The target is chorismate mutase from an unclassified Vulcanisaeta.

Target sequence: MLSELRRSIDNIDEELIRLIGERIRLATEIGRVKRSLGLSIIDRDREGEVITRWVEGLGRFGVDVETAIGIAQSIIRASTRAQLVNRLNIGVTIIGSGRVGRTLAKALSAVLMWFFRGMMRSPCLTIS

Starting binder: EVNLSRDELIDKALKEARHIFSDEEVNELMKMFRKFEDDEKIAIDFLKAFLAIMRAINKGPKSVIIRFDD

Backbone model:
């Protein structure tokens, strides 16, 4: 009945969580390799290939294109953030005399701290 | 350095941000941008600095210097 269907969904979700976790672990390793090779993390051609694979694969189960893209984009974003974690130790120096430089540094600092709050690291801003 | 219009810089910043950030996080960026909406120079400088930082994080230098003129 409904409770059996929900238990089946819970079992599927446990496997999805495991697979997503493994995917993120591999993304972290890929980020380290990209750093050693001097490569940028974001690769738009590769992102397009992944999105296409997800759209085609989910389409076999009747999932519409817009929904499939949303799912793929969420997973890609999680992987991109995992790859960037070793690049957040970047130092950012803002050089500008007076109020304008300080205003921009405060705003950028707030944005960066808010955006990376869950990654245990943030870019470090210095005002000169 | 390309002389982009304000709208072109906004579009570019949103495009860069959506690779990394959720819609909620992008909305917070836009709220902070709107605080400078009445000062075109400050608004442009904010967007240029945000883009420079995002590109540096993507490309991987250990430091970046952003200079603002008066």
């Amino acid at each position: 009945m409904l409770s059996e269907l929900r238990r089946s969904i819970d079992n599927i979700d446990e496997e999805l969580i495991r697979l997503i976790g493994e995917r993120i672990r591999l993304a972290t390793e890929i980020g380290r390799v990209k750093r050693s090779l001097g490569l940028s993390i974001i690769d738009r051609d590769r992102e397009g290939e992944v999105i296409t694979r997800w759209v085609e694969g989910l389409g076999r189960f009747g999932v519409d294109v817009e929904t499939a893209i949303g799912i793929a984009q969420s997973i890609i974003r999680a992987s991109t953030r995992a790859q960037l974690v070793n690049r957040l130790n970047i130092g950012v120096t803002i050089i500008g005399s007076g109020r304008v430089g300080r205003t921009l540094a405060k705003a950028l600092s707030a944005v960066l701290m808010w955006f990376f709050r869950g990654m245990m690291r943030s870019p470090c801003l210095t005002i000169s | 350095e390309v002389n982009l219009s304000r709208d072109e810089l906004i579009d570019k910043a949103l495009k860069e941000a959506r690779h990394i950030f959720s819609d909620e996080e992008v909305n917070e960026l836009m709220k902070m941008f709107r605080k400078f909406e009445d000062d075109e120079k400050i608004a442009i400088d904010f967007l240029k600095a945000f883009l420079a930082i995002m590109r540096a994080i993507n490309k991987g230098p250990k430091s970046v210097i952003i200079r603002f003129d008066d």

Nothing was measured: all structures and effects on binding described here are a model's predictions.

## Variant 1: E28Q/F68Y

Binder E28, on helix 2, lay against target W114. F68, on the binder's strand, touched target I94 and L104 and paired with the backbone of I95. Judged against the starting design, the variant's predicted hold was neither firmer nor looser. Q28 kept W114, while Y68 added contacts including V100 and hydrogen bonds to the target backbone at G96, S97 and G101. These brought no net gain, and the start remained the current lead.

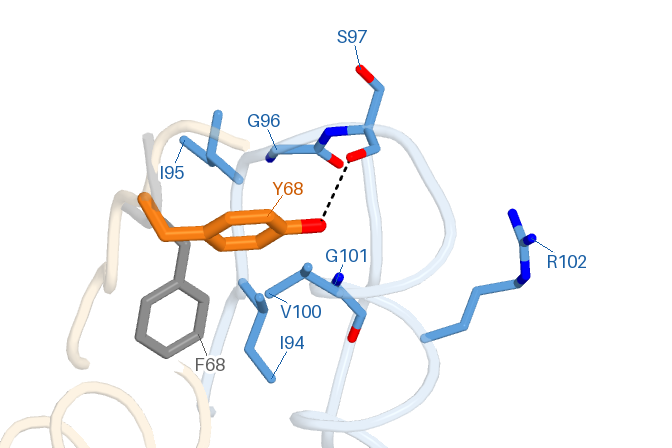
F68Y, with the old side chain gray, the new one orange, and target residues including I94, G96, S97 and G101 blue. Throughout, dashed lines are the polar contacts of just the one model drawn; only those that persist from model to model count as bonds in the text.

## Variant 2: R67I

Binder R67, on the strand, rested against target I95. The edit left predicted affinity about unchanged and was not kept. Isoleucine touched the same residue, suggesting that either side chain could supply this nonpolar contact.

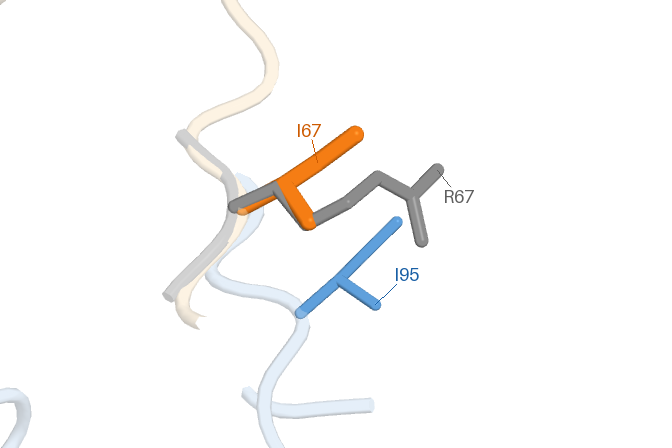
R67I beside target I95.

## Variant 3: I20S/A56L/N58H/S63K

Binder I20, on helix 1, touched target L84 and made a backbone hydrogen bond to R81. N58, on helix 3, hydrogen-bonded with target I41, I42 and R87, while A56 and S63 only grazed the target around I90. Under this variant, interaction was predicted to be disfavored, and the edits were dropped. The model could not place the binder reliably. Losing a hydrophobic side chain at 20 or the asparagine's hydrogen bonds could be responsible, but no edit was isolated.

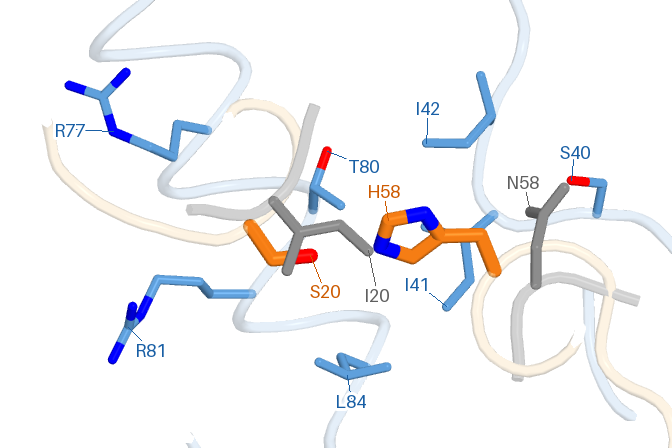
N58H and I20S with target residues including I41, I42, R81 and L84.

## Variant 4: M32L

Binder M32, on helix 2, lay across target A110 and V111. With M32L, the modelled association seemed to hold, and the lead stayed as it was. Leucine kept V111 but lost A110, apparently covering enough of this nonpolar patch to stand in for methionine.

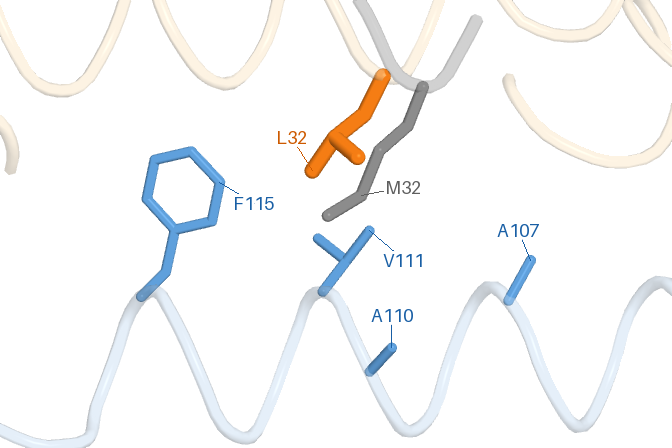
M32L near target A107, A110, V111 and F115.

## Variant 5: I65Y

Binder I65, on the strand, touched target I95. For this binder, I65Y was predicted to be binding-neutral, and it was not retained. Tyrosine reached T93 as well, so there seemed to be room for a ring but little reward for it.

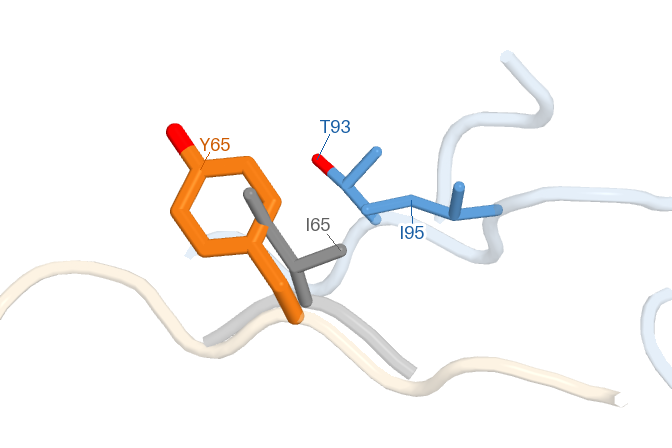
I65Y with target T93 and I95.

## Variant 6: K59G

Binder K59, on helix 3, only brushed target S40 and R87. Against the current lead, the variant's computed grip was much the same, so lysine stayed. Glycine was similarly marginal to both residues, suggesting that the side chain contributed little.

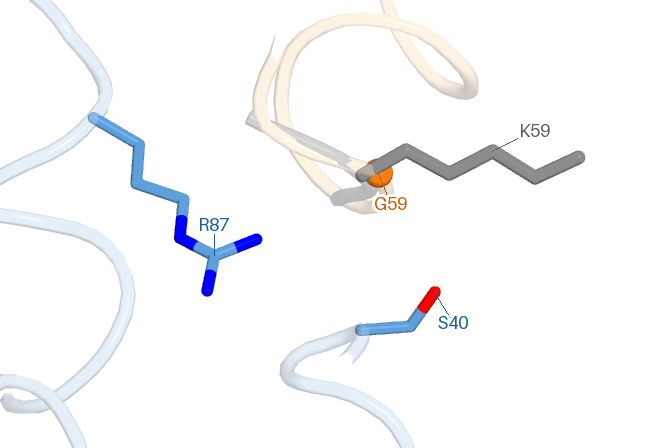
K59G near target S40 and R87.

## Variant 7: E28K

This edit reversed the charge of binder E28, which lay against target W114. Predicted affinity stayed about level, and the edit was set aside. Lysine also touched W114. With glutamate, glutamine and lysine all making this contact, it probably depended on their carbon stems more than on charge.

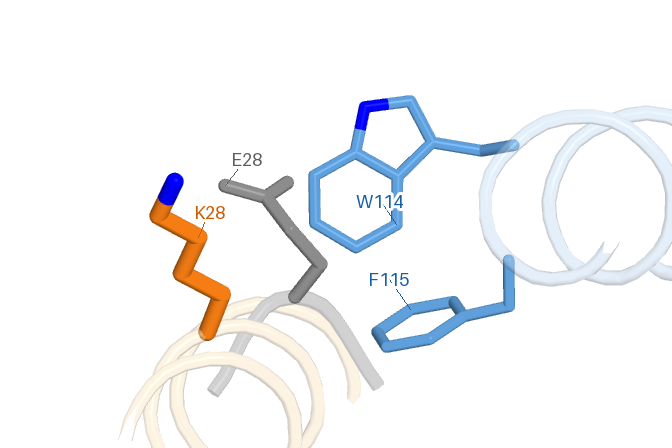
E28K beside target W114 and F115.

## Variant 8: I53K

Binder I53, on helix 3, sat against target V92 and L112. Interaction was predicted to be disfavored under I53K, which was discarded. No dependable binding arrangement emerged. Lysine would probably bury a charge among hydrophobic side chains, with no partner to compensate for lost water.

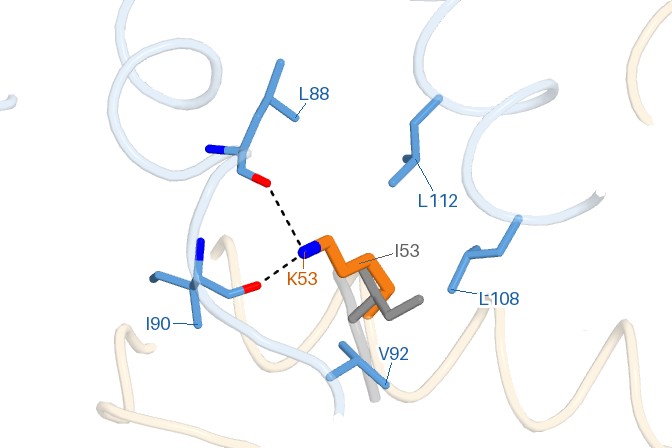
I53K among target L88, I90, V92, L108 and L112.

## Variant 9: M32F

Binder M32, in contact with target A110 and V111, was replaced by an aromatic residue. The modelled association improved, and this variant became the current lead. Phenylalanine kept both partners, whereas leucine had lost A110. Its broad, rigid ring may have covered the patch more fully than either aliphatic side chain.

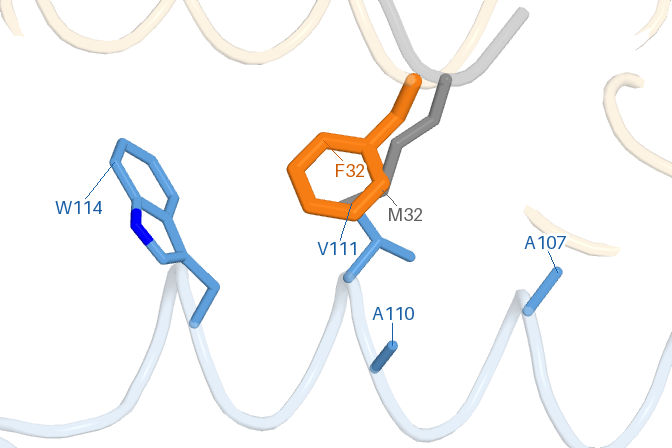
M32F with target A107, A110, V111 and W114.

## Variant 10: I57L/V64P

In the current lead, binder I57 on helix 3 touched target R87, L88, I90 and F116. V64, on the strand, touched V92 and formed backbone hydrogen bonds with G91 and T93. The pair was predicted to hinder binding and was dropped. L57 kept its neighbors and added P123 and a backbone hydrogen bond to R87, while P64 gained I90 but lost the bond to G91. Proline has no amide hydrogen to donate, so weakened strand pairing was a likely cause, though neither edit was tried alone.

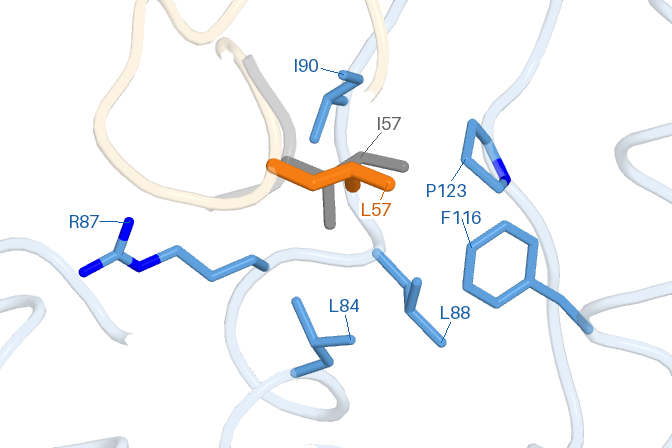
I57L with target residues including R87, L88, F116 and P123.

## Variant 11: I42L

Binder I42, on helix 3, made only glancing contact with target L104 in the current lead. The variant's predicted hold was firmer, and it took over the lead. Leucine settled against L104, and binder F68 gained contact with target G96. Branching one carbon farther from the backbone probably put the hydrophobic bulk within better reach of the target helix.

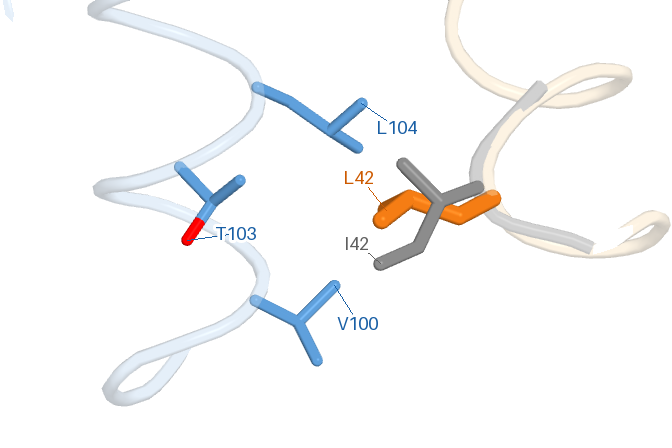
I42L near target V100, T103 and L104.

## Variant 12: I66L/R67I

Binder I66 paired with the backbone of target T93 and I95, and R67 lay against I95. Together the edits lowered predicted affinity and were not kept. The pairing survived, L66 added target V92, and I67 still touched I95, although binder F68 lost target G96. These small shifts did not clearly explain the decline.

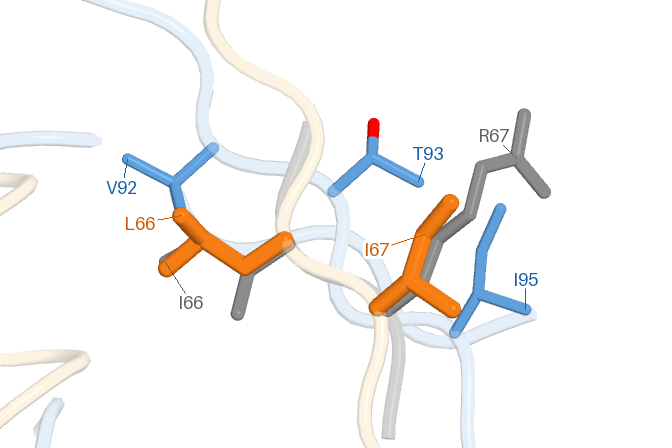
I66L and R67I with target V92, T93 and I95.

## Variant 13: I66L

Binder I66, backbone partner of target T93 and I95, was now changed alone. Predicted interaction was essentially unaffected, and the lead stood. L66 again touched target V92, and binder F68 again lost G96. The previous decline therefore seemed to stem from R67I, either on this background or in combination with L66, despite its neutrality in the starting design.

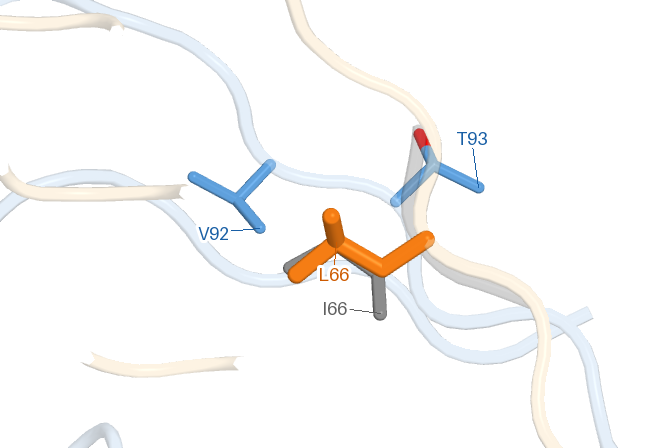
I66L beside target V92 and T93.

## Variant 14: K35Q/D45E/P61D/I66L

Binder K35, on helix 2, had no stable target contact. D45 on helix 3 skimmed target L104, P61 in a loop skimmed I90, and I66 paired with T93 and I95. The computed association improved, and all four edits passed into the current lead. Q35 brushed target A107, E45 and D61 stayed peripheral, and L66 kept its pairing while touching I94. Since I66L alone had been neutral, the other edits probably mattered. The added negative charge might have suited this arginine-rich target, but the contacts gave no clear explanation.

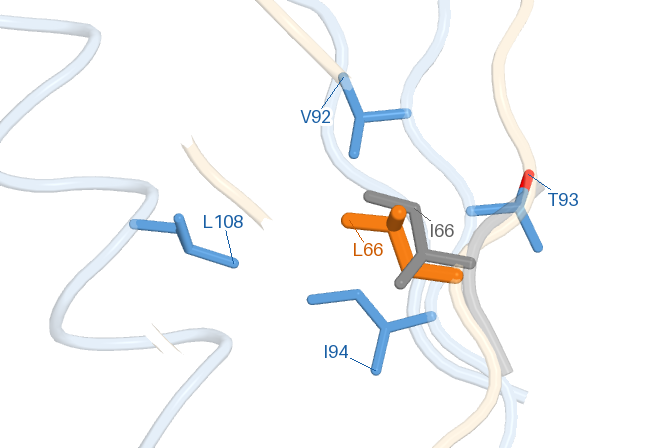
I66L with target V92, T93, I94 and L108.

## Variant 15: E25P/L42A/A49T/I65T

Binder E25, on helix 2, formed a salt bridge with target R81 and touched W114. Binder L42, A49 and I65 met target L104, L108 and I95, respectively. The set was predicted to hinder binding severely and was discarded. P25 exchanged its partners for F115, A42 scarcely reached L104, and binder F21, L29 and F32 all lost W114. T49 kept L108, and T65 kept I95 and added T93. Proline may have disturbed helix 2 while alanine removed useful packing, but the blame could not be apportioned.

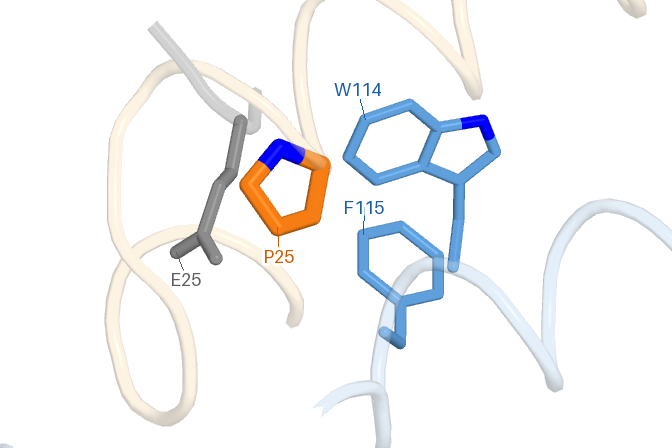
E25P near target W114 and F115, with the old binder laid onto the new pose.

## Variant 16: E25N/F68Y

Binder E25 bridged to target R81 and touched W114, while F68 touched I94 and L104 and paired with I95. This variant's predicted hold was firmer, making it the current lead. N25 gave up the salt bridge, kept W114 and hydrogen-bonded to target R117. Y68 added V100 and G101, and binder A17, L29 and F50 gained target F115. Closer packing around F115 may have helped, but neither edit was isolated, and F68Y had brought no gain alongside E28Q.

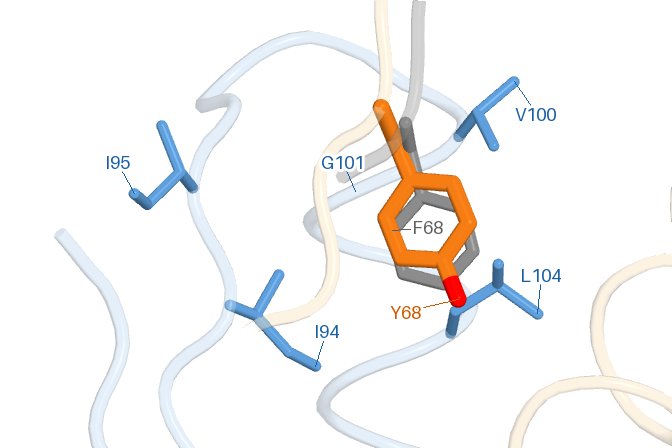
F68Y with target I94, I95, V100, G101 and L104.

## Variant 17: H19Y/Y68F

Binder H19, on helix 1, touched target I42 and hydrogen-bonded to E47. Y68 lay among target I94, V100, G101 and L104. The edits lowered predicted affinity and were not adopted. Y19 still touched I42 and E47, but its hydrogen bond went to R44 instead, while F68 kept the tyrosine's contacts. Losing the bond to E47 was a plausible cause, though removal of the hydroxyl at 68 could also have contributed.

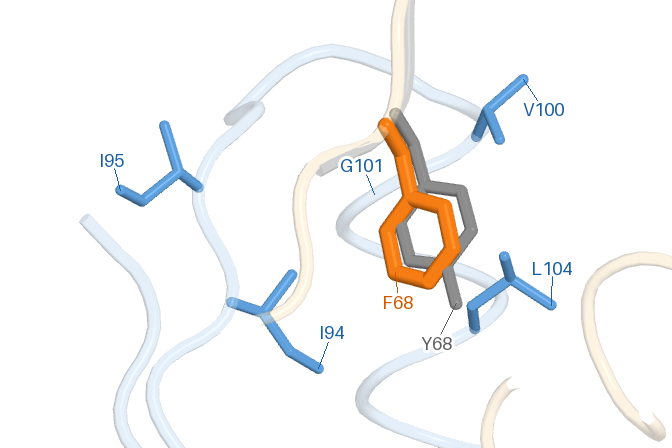
Y68F with target I94, I95, V100, G101 and L104.

## The final design and what the target wants

The best design was variant 16, carrying E25N/M32F/K35Q/I42L/D45E/P61D/I66L/F68Y. It was predicted to bind far better than the start, with a confidently modelled interface.

Final binder: EVNLSRDELIDKALKEARHIFSDENVNELMKFFRQFEDDEKLAIEFLKAFLAIMRAINKGDKSVILRYDD

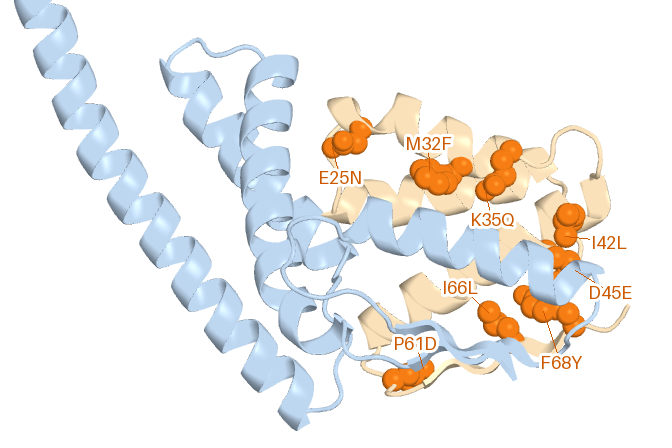
The final complex, with the target pale blue, the binder pale orange and the side chains that differ from the start as orange spheres.

The predictions favored hydrophobic coverage of the target helix running from T103 to F116. The gains traceable to single edits both came here: phenylalanine at binder 32 over A110 and V111, and leucine at 42 against L104. Binder F46, F50, I53 and I57 continued this nonpolar face, while F21 and L29 met target W114 and F115.

They also favored a strand with binder 62, 64, 66 and 68 paired to the backbone of target G91, T93 and I95, ending in an aromatic residue near V100 and L104. The best design's polar contacts included binder H19 to target E47, N25 to R117, and N58 to the backbone of I41 and I42, though none was tested alone. Binder 28, 59 and 65 tolerated substitution without benefit.

The clearest thing to avoid was a charge at binder 53. Proline at 25 or 64, a small residue at 20 or 42, replacement of H19 or N58, and isoleucine at 67 next to L66 all appeared in combinations predicted to bind worse, and so warrant caution.